A binder for this site has to satisfy two kinds of chemistry in a small space. The target, the FAD/NAD(P)-binding domain of a land-plant oxidoreductase, places greasy side chains and the polar backbone of a β-strand beside a helix bearing charged residues. The binder is a nanobody, and both chains are numbered sequentially rather than by an antibody scheme. All structures and binding effects here come from prediction, not experiment.

Target sequence: MYVQDKIEEYSDEIFKLLDNGVHIYFCGLKGMMPGIQDSLKKVAEQRGESWEQKLSQLKKNKRWHVEVY

Starting nanobody: QVQLQESGGGLVQPGGSLRLSCAASGSTSSILSLGWYRQDPGKGRELVALIFHHFFLAYAGSVKGRFTISRDNAKNTVYLEMSSLKPEDTAVYYCNAKLIISPGEHEDFWGQGTQVTVSS

The predicted pose of the binder on its target:
Amino acid sequence: MYVQDKIEEYSDEIFKLLDNGVHIYFCGLKGMMPGIQDSLKKVAEQRGESWEQKLSQLKKNKRWHVEVY
Amino acid sequence: QVQLQESGGGLVQPGGSLRLSCAASGSTSSILSLGWYRQDPGKGRELVALIFHHFFLAYAGSVKGRFTISRDNAKNTVYLEMSSLKPEDTAVYYCNAKLIISPGEHEDFWGQGTQVTVSS
Repeated sequence: MYVQDKIEEYSDEIFKLLDNGVHIYFCGLKGMMPGIQDSLKKVAEQRGESWEQKLSQLKKNKRWHVEVY
Repeated sequence: QVQLQESGGGLVQPGGSLRLSCAASGSTSSILSLGWYRQDPGKGRELVALIFHHFFLAYAGSVKGRFTISRDNAKNTVYLEMSSLKPEDTAVYYCNAKLIISPGEHEDFWGQGTQVTVSS
């Protein structure tokens, strides 16, 4: 099971966390980000939401943090 | 089935530091996430910090910048480094593991809790 598949398994939990005002950190390899972003976009669409819009608000509120290497 | 063993709680003065540990044993290959929740008497448990596979972390806003979660892959152990502790951090801290039971079906496992008290 790949990382993006695990994100899809976690999807409702991740979105519950995001709705509760948590700060999210991604700390990993840069090459993993497209798959993670695609999975979150897919889950957002299933919920009737825009991931791009949600991510923009998370970044504006300083709740989304990326430290890739 | 997963067993969770917490340690590291105690009494500390405001501004102090503690390190909590949680060792996971049993069927650990199904673990989606490991983390820490805390609970005041008469209230529900609230998320403190959570780690998915060492690269995706979540922190409650109230602890951001003061607490750090980390994981030792080889030992299936998660740590919570707590610094700049405040009286409002006083709570029972519970280790949590969320496991995949089947696609889309998850189950939470909990430790017995460790008391953290921040008081003069």

Each variant is compared with the baseline, the best design so far, and its mutations are kept only if it becomes the new baseline.

## Variant 1: Positions 33, 56 and 57

The nanobody mutations are Ser33 to Thr in CDR1, and Phe56 to Tyr and Leu57 to Met in CDR2. Ser33 grazes target Tyr10, Phe56 rests on target Ile14 and Ile24, and Leu57 packs and pairs backbones with target Tyr25.

The variant scores below the baseline. Thr33 makes no stable contact, Met57 behaves like leucine, and Tyr56 adds target Phe26. A hydroxyl may be unwelcome among these nonpolar neighbors, though no mutation is isolated.

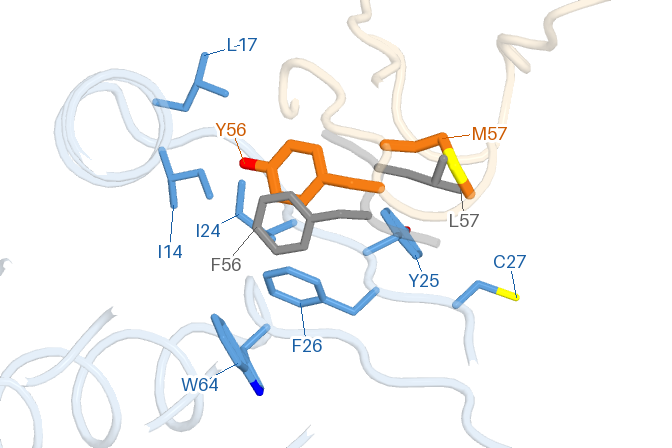
Phe56 to Tyr and Leu57 to Met near target Ile14, Ile24, Tyr25 and Phe26, with old side chains gray, new ones orange and target residues blue. Only one of the repeated predictions is pictured each time, with dashes for its possible hydrogen bonds; the text follows the consensus of the predictions, so the two can differ.

## Variant 2: Position 101

Ile101 to Arg changes a CDR3 residue with no lasting hold on the target.

Predicted binding is essentially unchanged. Arginine also finds no partner, which probably explains why the charge is tolerated.

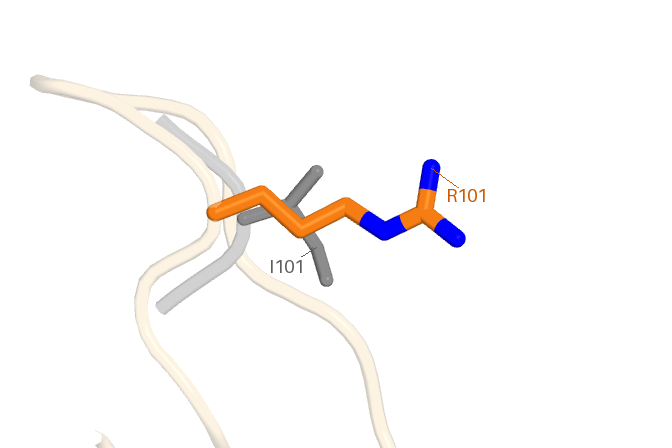
Ile101 to Arg, with no target residue near enough to draw.

## Variant 3: Position 98

Lys98 to Ala shortens a CDR3 side chain lying against target Glu13.

This mutation is computed to be unfavorable. Ala98 touches target Tyr10 instead, and binder His106 loses a hydrogen bond to target Glu9. The positive charge likely suits this acidic stretch of the target.

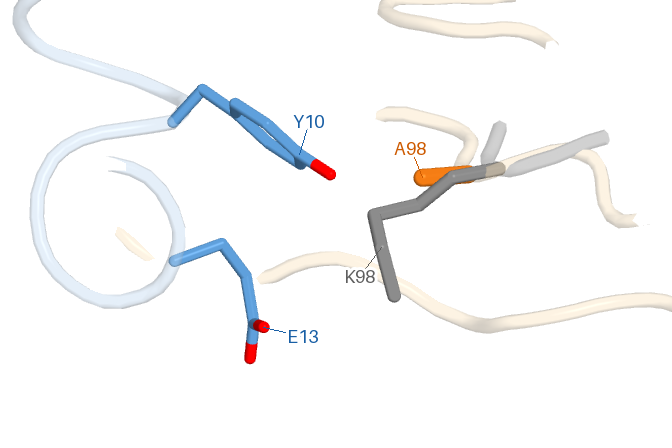
Lys98 to Ala beside target Tyr10 and Glu13.

## Variant 4: Position 55

Phe55 to Ser removes a CDR2 ring that contacts target Val3, Phe26 and Met32, at a position that pairs backbones with target Cys27.

The score stays about level. Serine keeps the pairing and adds a hydrogen bond to the backbone of target Cys27, perhaps offsetting the lost packing.

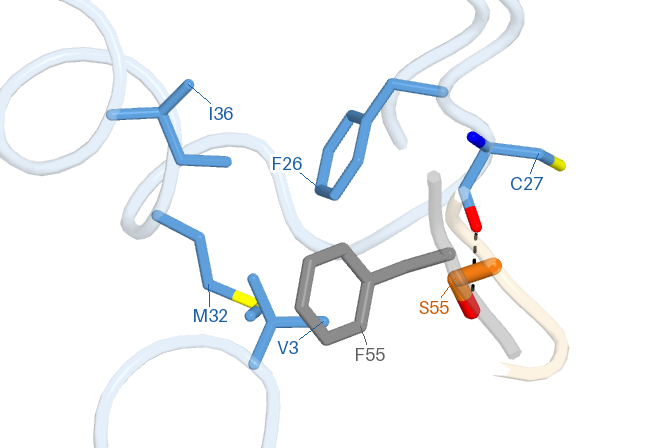
Phe55 to Ser near target Val3, Phe26, Cys27 and Met32.

## Variant 5: Positions 52, 57 and 103

Phe52 to Tyr and Leu57 to Pro in CDR2 join Pro103 to Thr in CDR3. The original residues respectively lean on target Tyr10, pair with target Tyr25 and brush target Glu9.

The result is a far poorer predicted binder, with no reliable pose from which to read contacts. Proline is a plausible suspect, since it lacks the backbone NH used in strand pairing.

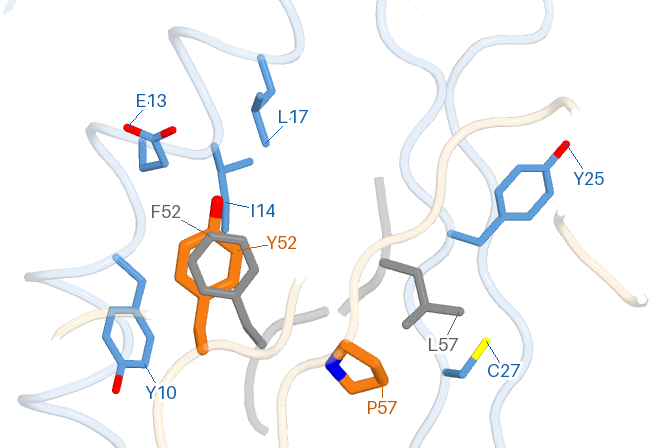
Phe52 to Tyr and Leu57 to Pro, shown with target Tyr10, Ile14 and Tyr25.

## Variant 6: Positions 55, 57 and 98

Phe55 to Ser returns with Leu57 to Val and Lys98 to Pro. The outgoing residues meet the target around Phe26, Tyr25 and Glu13, respectively.

The combination is computed to be neutral. Both CDR2 positions keep their backbone pairing, while Pro98 contacts target Tyr10. Extra packing elsewhere, including binder Phe52 on target Ile14, may compensate for the missing lysine.

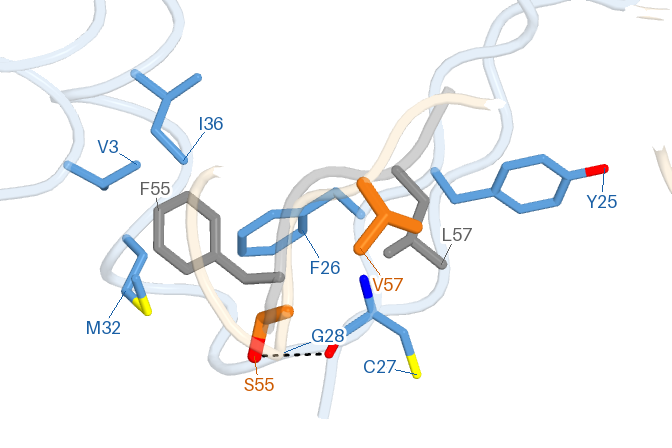
Phe55 to Ser and Leu57 to Val along target Tyr25, Phe26 and Cys27.

## Variant 7: Positions 53, 55 and 103

This variant combines His53 to Phe and Phe55 to His in CDR2 with Pro103 to Ile. His53 sits against target Lys6, Phe55 covers target Val3, Phe26 and Met32, and Pro103 skims target Glu9.

It is expected to be a stronger binder and becomes the baseline, carrying all three mutations forward. Phe53 spreads across target Met1, Val3 and Lys6, and Ile103 packs against target Glu9. His55 retains target Phe26 and Met32 while adding a hydrogen bond to the target Cys27 backbone. Histidine may unite ring packing with serine's polar bonding, but the credit cannot be divided.

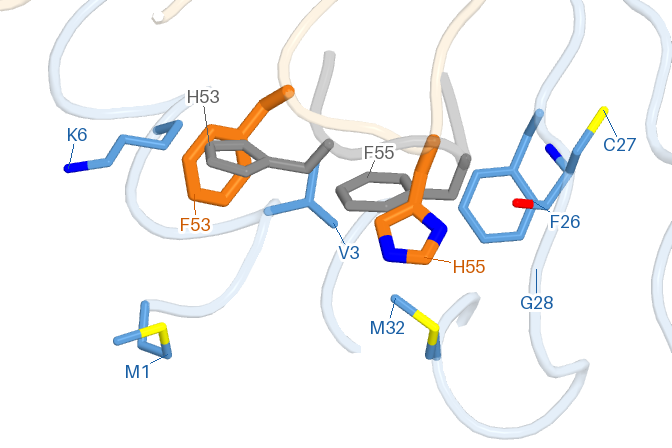
Phe55 to His and His53 to Phe among target Met1, Val3, Lys6, Phe26, Cys27 and Met32.

## Variant 8: Position 59

Tyr59 to Ile alters a CDR2 residue that pairs backbones with target His23 and lies on target Tyr25.

It scores on a par with the baseline. Isoleucine preserves both interactions, so an aromatic ring seems dispensable here.

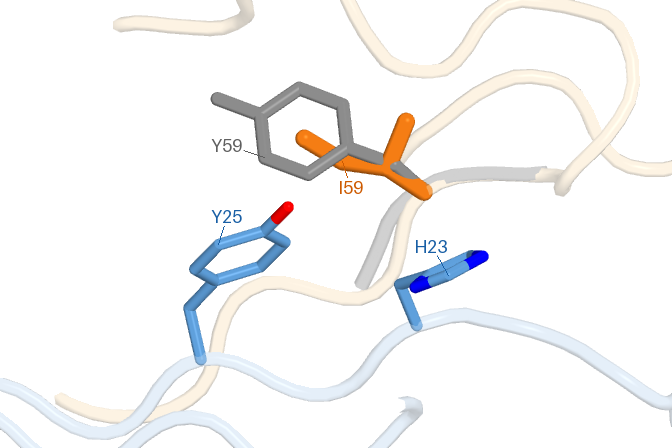
Tyr59 to Ile beside target His23 and Tyr25.

## Variant 9: Position 104

Gly104 to Asp adds a side chain where CDR3 passes lightly over target Glu9 and Tyr10.

The mutation is expected to reduce affinity. Asp104 finds no stable partner, binder Ser102 loses its backbone hydrogen bond to target Tyr10, and binder Ile103 leaves target Glu9. The loop may be repelled by the acidic surface or miss glycine's flexibility.

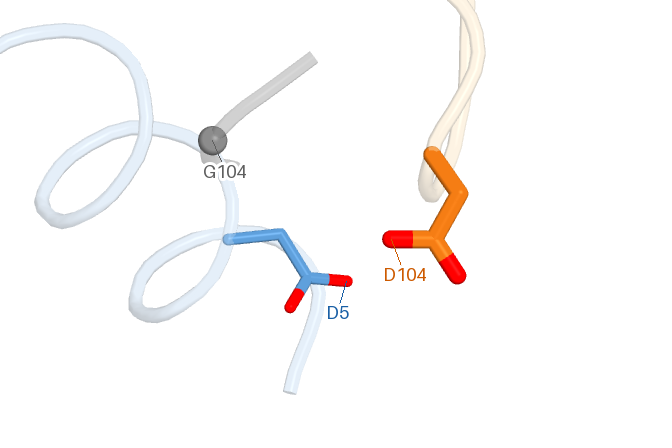
Gly104 to Asp near target Asp5, with the old binder laid onto the new pose.

## Variant 10: Positions 32, 59 and 104

Here Leu32 to Pro in CDR1 accompanies Tyr59 to Lys and Gly104 to Tyr. Leu32 contacts target Lys6 and Tyr10, Tyr59 engages target His23 and Tyr25, and Gly104 grazes target Glu9 and Tyr10.

The variant scores far below the baseline. Lys59 maintains its contacts, but Pro32 loses target Lys6, Tyr104 has no steady partner, and the Ser102 bond to the target disappears. Distortion of either CDR1 or CDR3 could be responsible.

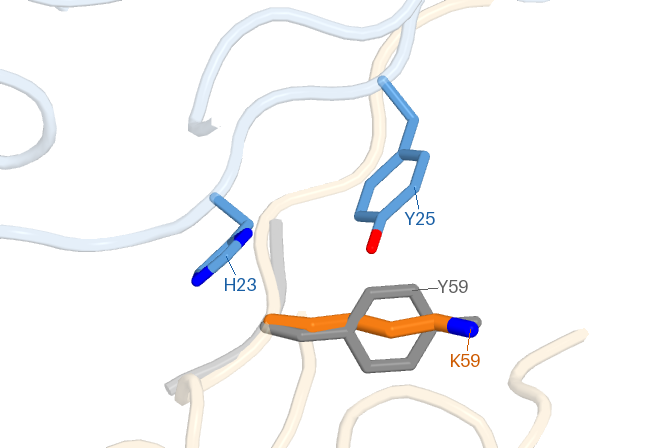
Tyr59 to Lys next to target His23 and Tyr25.

## Variant 11: Positions 53, 104 and 106

Phe53 to Ile comes with Gly104 to Val and His106 to Lys in CDR3. Phe53 covers target Met1, Val3 and Lys6, Gly104 lies by target Glu9 and Tyr10, and His106 touches target Tyr10 and hydrogen-bonds to target Glu13.

Expected affinity hardly moves. Ile53 packs along the target helix from Val3 to Ile14, Lys106 forms a salt bridge with target Asp12, and Val104 has no lasting contact. Glycine is thus replaceable in this setting, though gains may mask a cost.

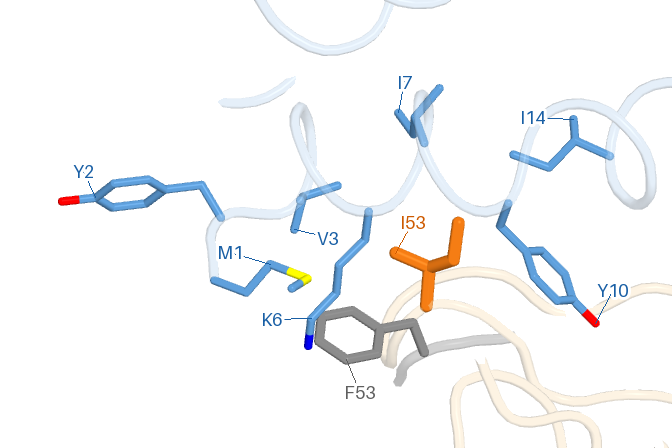
Phe53 to Ile along target Val3, Lys6, Ile7, Tyr10 and Ile14.

## Variant 12: Position 52

Phe52 to Ser takes away a ring now resting on target Lys6 and Ile14.

The change is computed to be strongly unfavorable. Ser52 touches only target Tyr10, and binder His55 loses its packing on target Phe26 and Met32. The ring probably both buries nonpolar surface and positions the rest of CDR2.

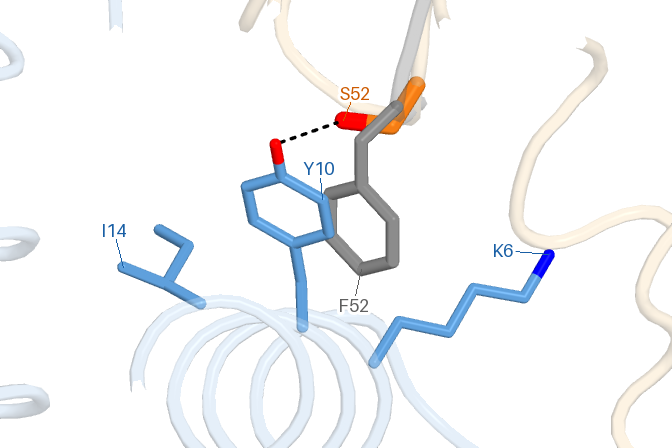
Phe52 to Ser near target Lys6, Tyr10 and Ile14.

## Variant 13: Position 56

Phe56 to Arg replaces a ring surrounded by target Val3, Ile7, Ile24, Phe26 and Ile36.

A much weaker binder is expected, and the complex cannot be modelled with confidence. Burying a charge in this hydrophobic pocket would likely cost hydration with nothing in return.

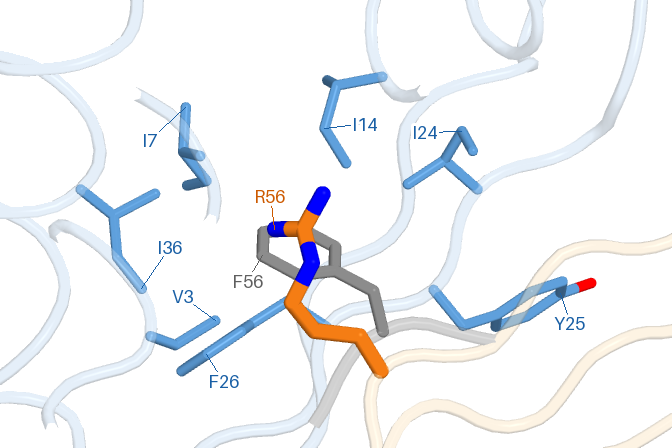
Phe56 to Arg among target Val3, Ile7, Ile24, Phe26 and Ile36, with the variant laid onto the earlier design's pose.

## Variant 14: Positions 55, 58 and 98

The mutations are His55 to Val, Ala58 to Leu in CDR2, and Lys98 to His. His55 engages target Phe26, Cys27 and Met32, Ala58 touches target Val22, and Lys98 only brushes target Glu13.

Together they give a poorer predicted binder. Val55 loses target Met32 and the extra hydrogen bond, and His98 contacts target Tyr10. Leu58 adds target Leu17 and Ile24, but binder Phe56 loses target Val3 and Ile7, hinting that added bulk shifts CDR2.

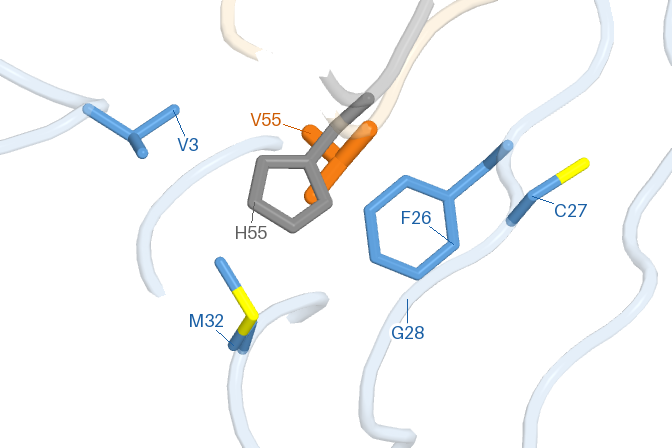
His55 to Val near target Phe26, Cys27, Gly28 and Met32.

## Variant 15: Position 57

Leu57 to Thr changes a residue whose only steady interaction is now backbone pairing with target Tyr25.

The mutation is expected to enhance affinity and is carried into a new baseline. The pairing persists, while binder Phe52 gains target Leu17 and binder Phe53 trades target Val3 for Ile7 and Tyr10. Threonine adds no contact itself, but its β-branched shape favors strands and may help seat CDR2.

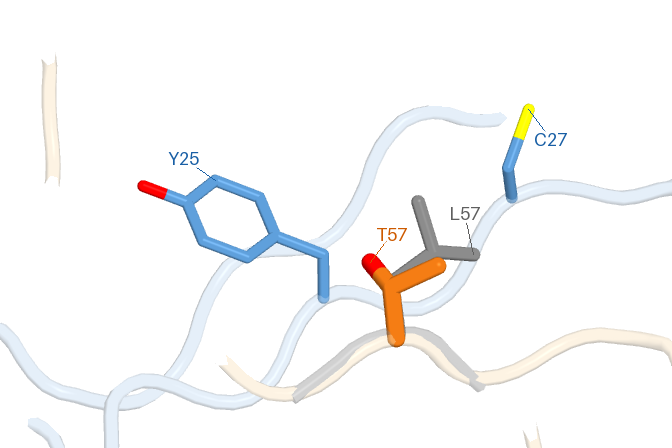
Leu57 to Thr beside target Tyr25 and Cys27.

## Variant 16: Position 100

Ile100 to Gln puts a polar side chain where CDR3 packs against target Tyr10.

This scores well below the baseline. Gln100 turns to hydrogen-bond with target Glu9, and binder Ser102 loses its bond to target Tyr10. The new polar contact seems a poor exchange for nonpolar cover of the tyrosine ring.

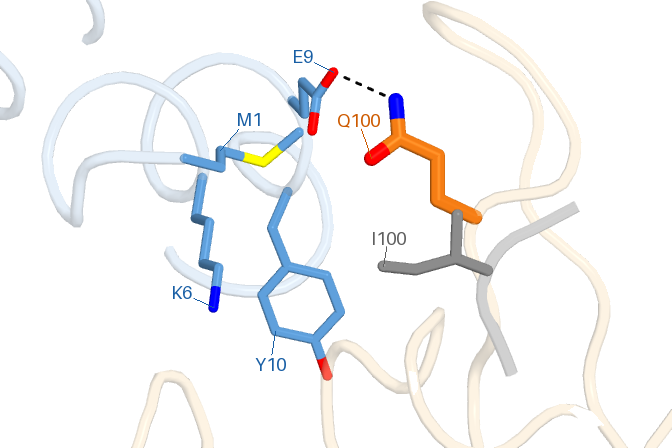
Ile100 to Gln near target Lys6, Glu9 and Tyr10.

## Variant 17: Positions 58, 59 and 106

Ala58 to Tyr, Tyr59 to Leu and His106 to Tyr arrive together. Ala58 meets target Val22, Tyr59 meets target His23 and Tyr25, and His106 meets target Tyr10 and Glu13.

The set is expected to reduce affinity sharply. Leu59 and Tyr106 preserve their predecessors' contacts. Tyr58 reaches target Leu17 and Ile24, while binder Phe52 and Phe53 lose packing. Crowding at position 58 is again plausible, though never tested alone.

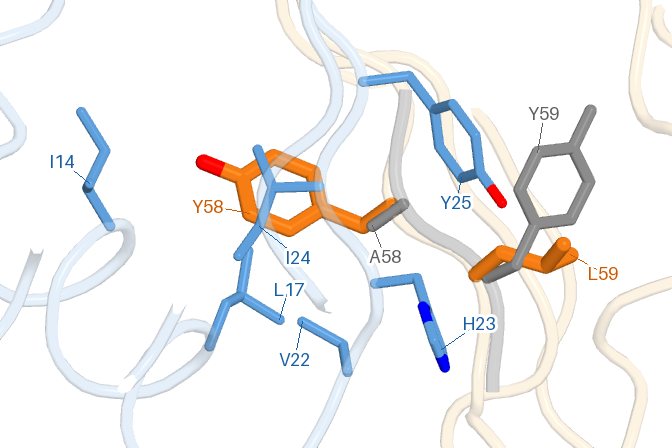
Ala58 to Tyr and Tyr59 to Leu near target Leu17, Val22, His23, Ile24 and Tyr25.

## Variant 18: Positions 56, 57 and 98

Phe56 to Met is combined with Thr57 to Ser and Lys98 to Asp. Phe56 contacts target Val3, Ile24, Phe26 and Ile36, Thr57 pairs with target Tyr25, and Lys98 now forms a salt bridge with target Glu13.

The variant is a much poorer predicted binder. Ser57 still pairs, but Met56 retains only target Phe26, and Asp98 brings a negative charge close to target Glu13. An underfilled pocket and repulsion may both contribute.

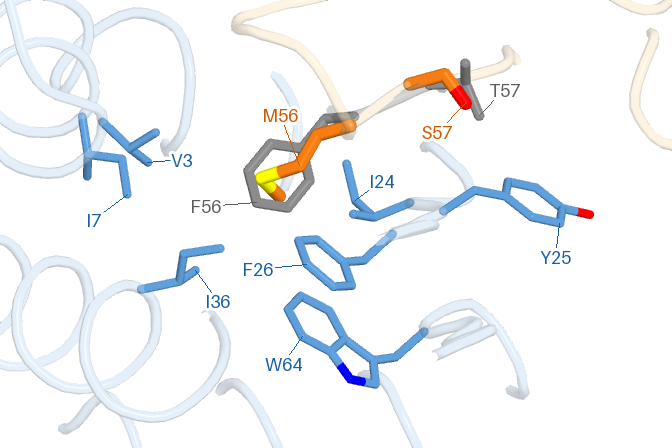
Phe56 to Met and Thr57 to Ser near target Val3, Ile24, Tyr25, Phe26 and Ile36.

## Variant 19: Positions 59, 102 and 104

Tyr59 to Gly joins Ser102 to Trp and Gly104 to Tyr. Tyr59 engages target His23 and Tyr25, Ser102 bonds through its backbone to target Tyr10, and Gly104 skims target Glu9 and Tyr10.

These changes are computed to be highly unfavorable. Gly59 keeps its pairing but loses target Tyr25. Tyr104 touches target Glu9, Trp102 finds no stable partner, and binder Ile100, Ile103 and His106 all lose interactions. The bulky rings may disrupt CDR3.

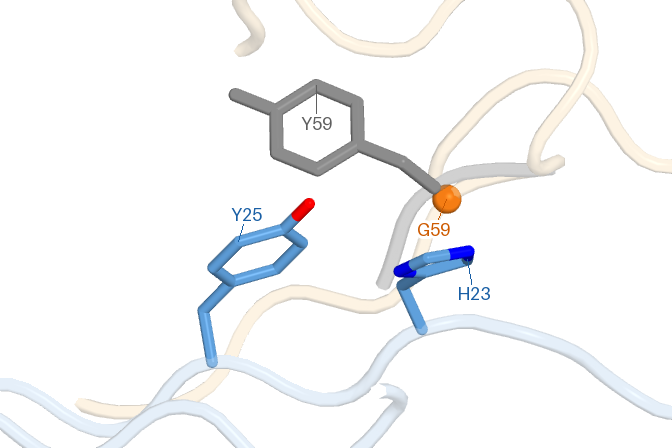
Tyr59 to Gly beside target His23 and Tyr25.

## What the predictions favor

The best design is variant 15, carrying His53 to Phe, Phe55 to His, Leu57 to Thr and Pro103 to Ile. It scores far above the starting nanobody, and its interface is predicted with confidence.

Final nanobody: QVQLQESGGGLVQPGGSLRLSCAASGSTSSILSLGWYRQDPGKGRELVALIFFHHFTAYAGSVKGRFTISRDNAKNTVYLEMSSLKPEDTAVYYCNAKLIISIGEHEDFWGQGTQVTVSS

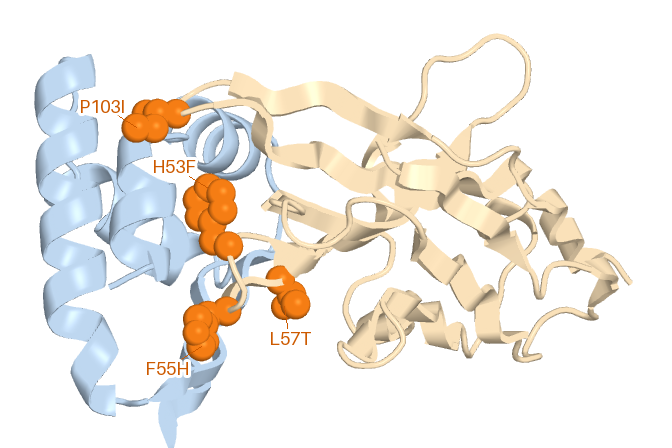
The whole final complex, with the target pale blue, the binder pale orange and side chains that differ from the start as orange spheres.

The predictions favor a CDR2 that extends the target's sheet, with binder positions 55, 57 and 59 pairing with target Cys27, Tyr25 and His23. Threonine suits 57, tyrosine or isoleucine suits 59, and 55 accommodates histidine, serine or phenylalanine. Beside this strand, binder Phe52 and Phe56 supply the main hydrophobic packing, supported by a nonpolar residue at 53.

In CDR3, the predictions favor Ile100 against target Tyr10, the Ser102 backbone bond to that same residue, and Lys98 near target Glu13. They disfavor serine at 52, arginine at 56, glutamine at 100, alanine at 98 and aspartate at 104. Combined mutations also suggest, less firmly, avoiding proline at 57, a negative charge at 98, and bulky side chains at 58, 102 and 104.